Client: My target is a phage tail assembly chaperone from Pseudomonadota, possibly just one domain of it. The site spans several helices and nearby loops.

Target sequence: MNYKSLLKPNSAPTEIPALGQKVFVRRLSSTELDDYLKAIDRETDNDKLNVLGIELFLGALVNEDGSKPKKTDLPTVAELLAVHAPGDLKEAVMDVQRNSYGTLETARKN

Starting minibinder, 73 residues: SEKVERLRPKLEEHLEEARPKLIAAGTLSPEDIEFGLALVGARVDKFLEEKGDSVTEAEFEKAVATRLRVILN

Folding the sequences together gives this model.
């Protein structure tokens, strides 16, 4: 039995609304989410916190078939900041996290 | 840990105080508000478990504020 087959990089893309359109996202790995959380815990500059979140969102975007988008097909952080309200960007960042974690909310109340 | 158990109610107070601020800001959906609060709670719980009785109230308040800042900002 070769359980290294569990390392196959694959999850079906999820279509979510973000920033005024439908986008496809992958589920971020445990390592990716942990690295993000450590980075934001260390960061004291609110502008840099926002950049880290937008980078997490961009890193979660995939094509409909699950393939990685071309770099030239992605907006930059600066381009997104120039166009979108802070609340809309915050919602997009939260939505890719929620898509990755699933349901956390009930565990905290017990 | 005795100290951690005394801090848990204070953590819940902070989360409950944040909820109306997030609602009033109107930027996050109700689902993302509850997810965000649950995530902060879980992250602070992990911090407290790692510190155990060595945690100070100042460290606890900073840990809560740091993690809430991301969703309240």
């Amino acid at each position: 039995m070769n359980y290294k087959s569990l390392l196959k990089p694959n999850s079906a893309p999820t279509e979510i609304p973000a920033l005024g359109q439908k986008v496809f996202v992958r589920r971020l790995s445990s390592t990716e989410l942990d690295d993000y959380l450590k980075a934001i815990d260390r960061e004291t500059d609110n502008d840099k916190l926002n950049v880290l979140g937008i980078e997490l969102f961009l890193g979660a975007l995939v094509n409909e078939d699950g393939s990685k988008p071309k770099k030239t097909d992605l907006p930059t952080v600066a381009e997104l900041l120039a166009v979108h309200a802070p609340g809309d960007l915050k919602e997009a960042v939260m939505d890719v996290q929620r898509n990755s974690y699933g349901t956390l909310e009930t565990a905290r109340k017990n | 840990s005795e100290k951690v158990e005394r801090l848990r109610p204070k953590l819940e107070e902070h989360l409950e105080e944040a909820r109306p601020k997030l609602i009033a800001a109107g930027t996050l959906s109700p689902e993302d508000i509850e997810f965000g609060l649950a995530l902060v709670g879980a992250r602070v719980d992990k911090f407290l478990e790692e510190k155990g009785d060595s945690v100070t109230e100042a460290e606890f308040e900073k840990a809560v504020a740091t993690r809430l800042r991301v969703i309240l900002n």

Consultant: All structures and effects on binding discussed here are computed, not measured. Each candidate is a mutation of the best binder so far, the template. Initially, the binder's second helix lies against target M94, R98, Y101 and L104, and its third meets target I40 and D41.

Client: True or false: relative to the starting template, R43H would favor binding.

Consultant: False; it is predicted to disfavor binding. In the second helix, R43 rests against target L37 and forms a salt bridge with target D41. Histidine keeps the L37 contact and hydrogen-bonds to target Y101, but that apparently cannot replace the charge pair.

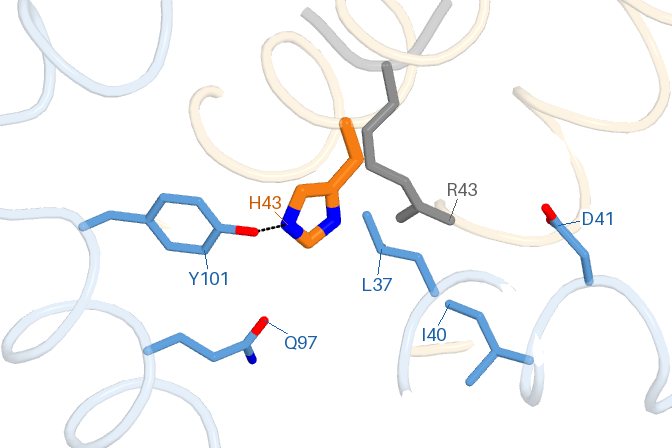
R43H beside target L37, D41 and Y101, with the old side chain gray, the new one orange and target residues blue. Here and below, any dashes link polar atoms that lie close in one sampled model; some don't hold up in repeat predictions, and the text doesn't count them.

Client: Hypothetically, would R69Y make binding worse or better?

Consultant: Far worse, by prediction. R69, in the third helix, hydrogen-bonds to the backbone of target E43. Tyrosine instead meets target N46, L49 and N50, while binder L28 loses touch with target K90. The ring may shift the binder, so new contacts need not mean a better fit.

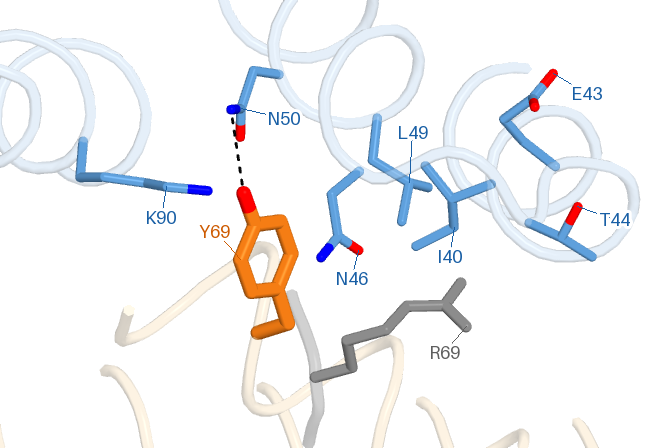
R69Y with target E43, N46, L49, N50 and K90.

Client: Is F35Q deleterious to binding?

Consultant: Yes, the predicted loss is large. From the second helix, F35 nestles among target M94, Q97, R98, Y101 and L104. Glutamine offers only a hydrogen bond to R98, probably a poor trade for a broad nonpolar surface.

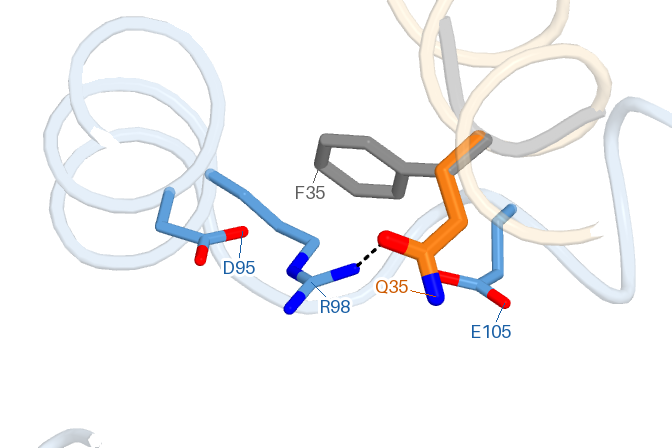
F35Q with target D95, R98 and E105, the old binder laid onto the new pose.

Client: True or false: L39W would improve on the template's binding.

Consultant: False; it is expected to disfavor binding strongly. A turn beyond F35, L39 sits against target Y101 and L104. Tryptophan contacts target I40 instead, and binder R43 loses its salt bridge. The ring seems too bulky for the leucine's space.

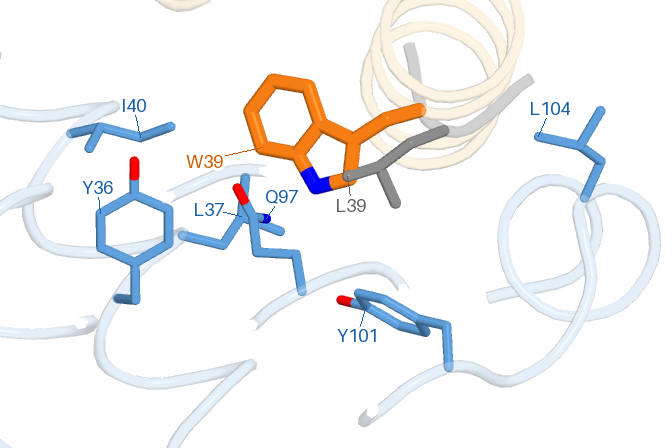
L39W among target I40, Y101 and L104.

Client: Would R43Y make this a worse binder or a better one?

Consultant: Worse, as modelled. Tyrosine touches target L37 and Y101 and hydrogen-bonds to target Q97, but gives up the bridge to target D41. Both replacements here lose that bridge, suggesting the positive charge matters.

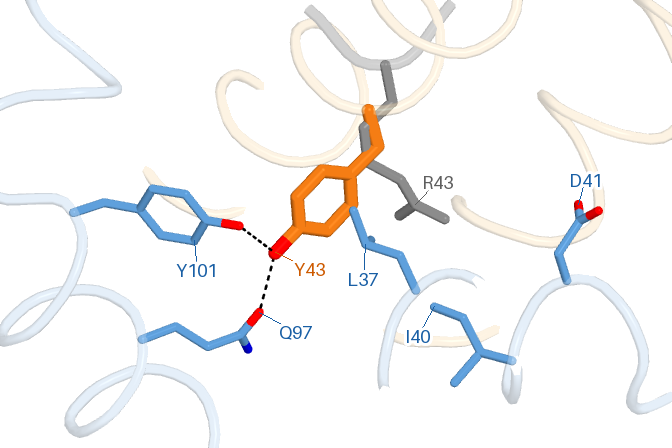
R43Y with target L37, D41, Q97 and Y101.

Client: Does F35I harm binding?

Consultant: Yes, severely, in the prediction. The phenylalanine's contacts, from target M94 to L104, have no counterpart to compare, because this candidate cannot be placed reliably. Together with F35Q, that suggests the site needs the ring's size and shape as well as its nonpolar character.

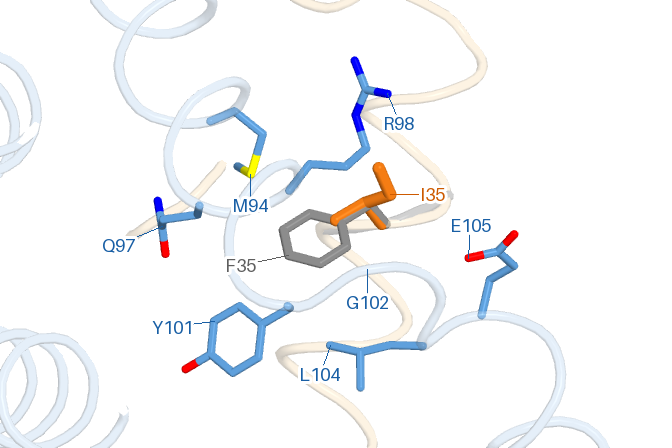
F35I laid onto the earlier design's pose, near target M94, R98, Y101 and L104.

Client: True or false: compared with the template, L15H would favor binding.

Consultant: False; computed binding is poorer. L15, in the first helix, only grazes target R108, and histidine makes no lasting contact. Binder R43 also loses its salt bridge, so the effect may be indirect, perhaps through the packing of the binder's own helices.

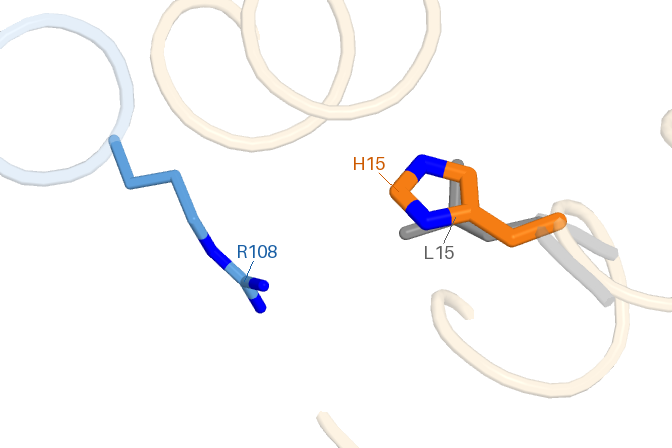
L15H near target R108.

Client: Would binding be worse or better with E12D?

Consultant: Neither; the prediction is about the same, so E12 stays. Both acids reach from the first helix to form a salt bridge with target R108, which seems to tolerate the shorter side chain.

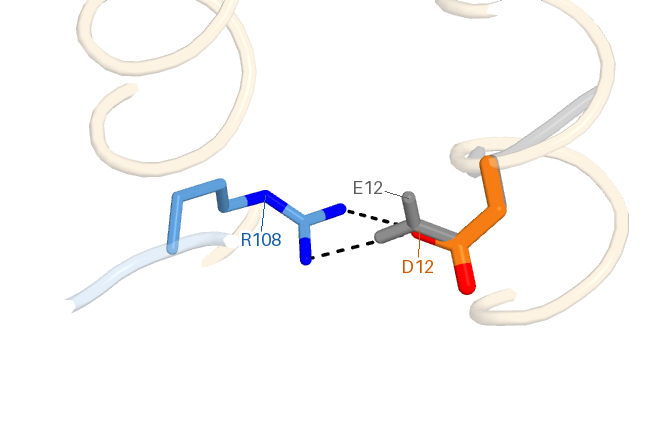
E12D beside target R108.

Client: Is P20K deleterious?

Consultant: No, it is predicted to be advantageous, and it joins the template. Neither residue holds a contact with the target, though binder R69 gains a hydrogen bond to the backbone of target I40. Removing a proline may steady the first helix, but the contacts do not establish that.

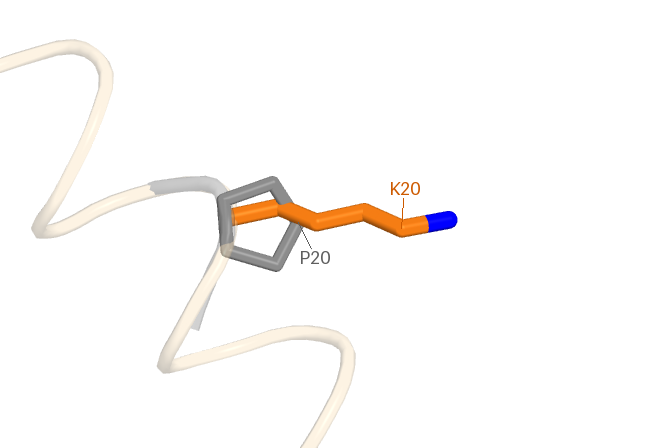
P20K, with no target residue close enough to be drawn.

Client: True or false: on this new template, R67H would favor binding.

Consultant: False; predicted binding falls sharply. R67 gives the third helix its own salt bridge to target D41, whereas histidine merely brushes target L37. Binder S29 also loses its hydrogen bonds to target E91. A short, mostly neutral side chain probably cannot anchor this helix.

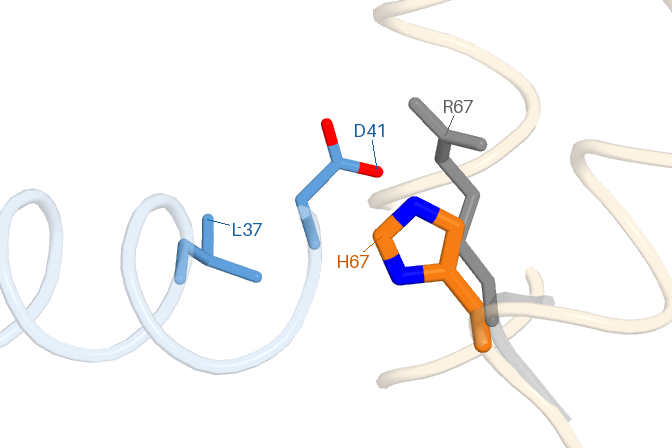
R67H with target L37 and D41.

Client: Hypothetically, is the binder worse or better with V70L?

Consultant: Much worse, as computed. This third-helix valine touches target I40. Leucine keeps that contact and adds target L49, but binder T66 leaves target D41, and binder S29 loses its bonds to target E91. The extra length may push the partners out of alignment.

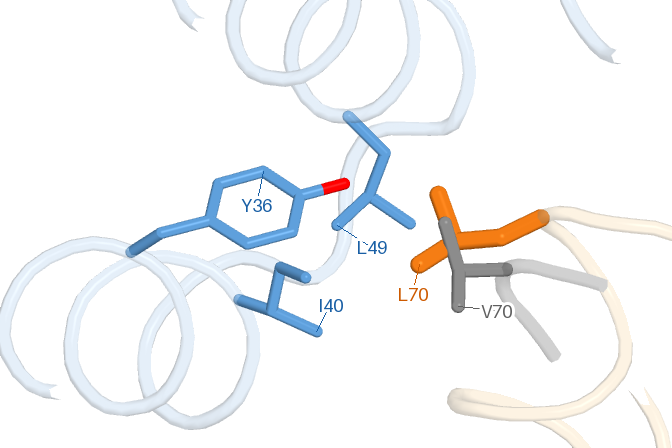
V70L among target Y36, I40 and L49.

Client: Is S29Y detrimental to binding?

Consultant: Yes, it is predicted to be. In the loop before the second helix, S29 hydrogen-bonds to target E91 through both backbone and side chain. Tyrosine keeps the backbone bond and leans on E91, but its hydroxyl presumably lies too far out to replace serine's.

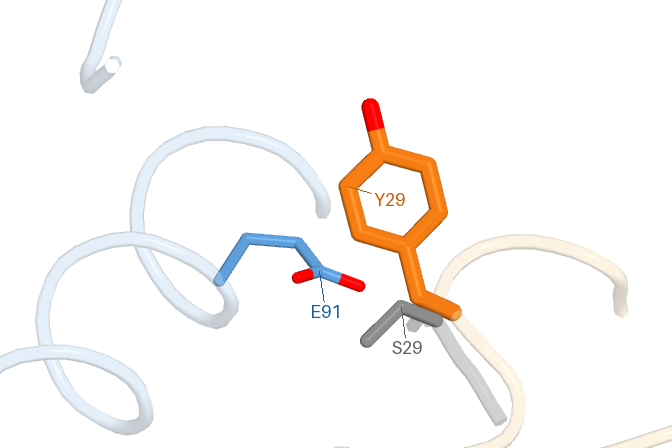
S29Y beside target E91.

Client: True or false: relative to the template, I71L would favor binding.

Consultant: True, by prediction, and it is carried forward with P20K. Both residues, at the end of the third helix, make a backbone hydrogen bond to target K90. Leucine also settles against target M94, so its different branching probably suits that nonpolar neighbor.

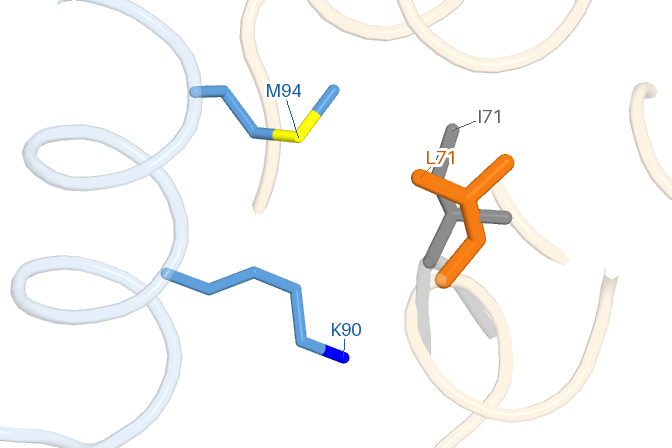
I71L with target K90 and M94.

Client: Would V70P worsen binding or improve it?

Consultant: Neither, as modelled, and the template keeps valine. Proline preserves the contact with target I40. Elsewhere, binder L28 gains target M94 as binder F35 loses it, and some other packing drops away. Given the leucine result, compactness may be what counts here.

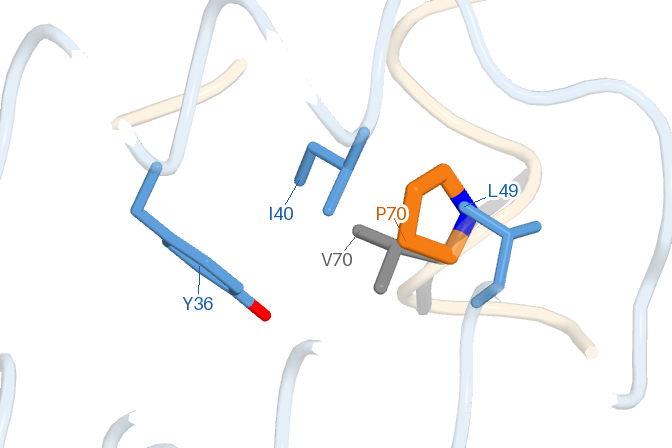
V70P among target Y36, I40 and L49.

Client: Is R19W deleterious to binding?

Consultant: Yes, expected binding is weaker. Neither side chain at this first-helix position steadily touches the target. However, binder D45 loses its bridge to target R108, and binder L39 parts from target L104. The contacts do not show how the effect travels.

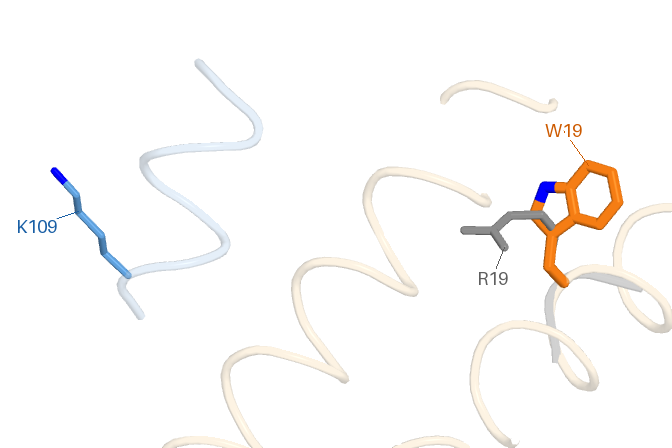
R19W near target K109.

Client: True or false: A38R would bind better than the template.

Consultant: False; it is predicted to bind less well. In the second helix, A38 lightly touches target L104 and R108. Arginine lies more fully against L104, but brings positive charge near R108. Repulsion is plausible, though unproven.

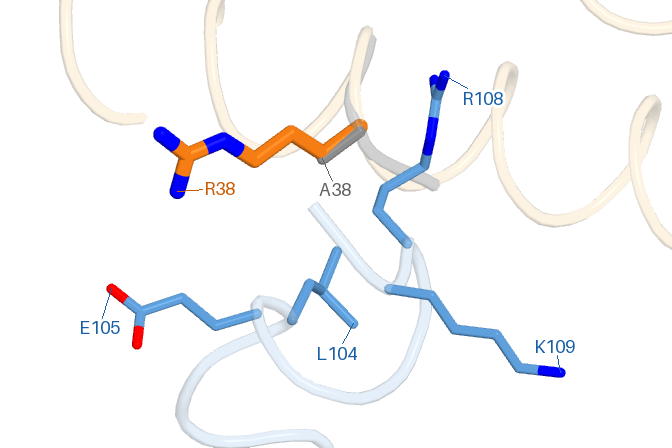
A38R with target L104, E105, R108 and K109.

Client: Hypothetically, would D32N make binding worse or better?

Consultant: Better, in the prediction, so it enters the template. D32, in the second helix, forms a salt bridge with target R98 but sits close to the target's acidic E91 and D95. Neutral asparagine hydrogen-bonds to all three and still touches target M94. Relief from repulsion probably outweighs the lost bridge.

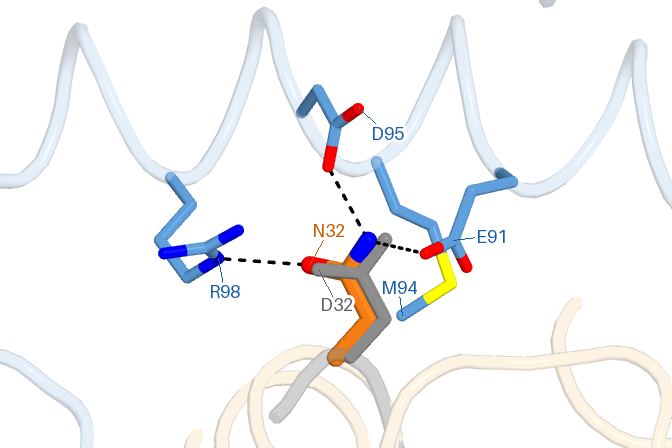
D32N with target E91, M94, D95 and R98.

Client: Which design comes out best overall?

Consultant: The one carrying P20K, I71L and D32N. It is predicted to bind far better than the start, with a confidently modelled interface.

Final sequence: SEKVERLRPKLEEHLEEARKKLIAAGTLSPENIEFGLALVGARVDKFLEEKGDSVTEAEFEKAVATRLRVLLN

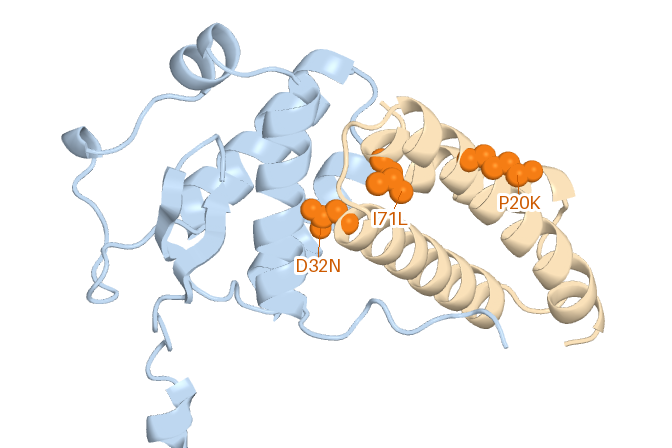
The whole final complex, target pale blue and binder pale orange, with the P20K, D32N and I71L side chains as orange spheres.

Client: What does this target want from a binder?

Consultant: The predictions favor a closely fitted nonpolar center: the binder's aromatic F35 and medium-sized L39 against target Y101 and L104, a compact residue at binder position 70 against target I40, and binder L71 against target M94.

Around that center, they favor matched polar groups. Binder R43 and R67 pair with target D41, an acid at binder position 12 pairs with target R108, and the binder's small S29 bonds to target E91. Binder position 32 does better with a neutral amide beside target E91 and D95. Binder position 69 prefers arginine to tyrosine, and position 20 lysine to proline.

They argue against removing the ring at binder position 35, adding bulk at 29, 38, 39 or 70, or trading the salt bridges to target D41 for extra packing. Binder L15 and R19 also deserve care, since replacing them can weaken predicted binding despite their having little or no contact with the target.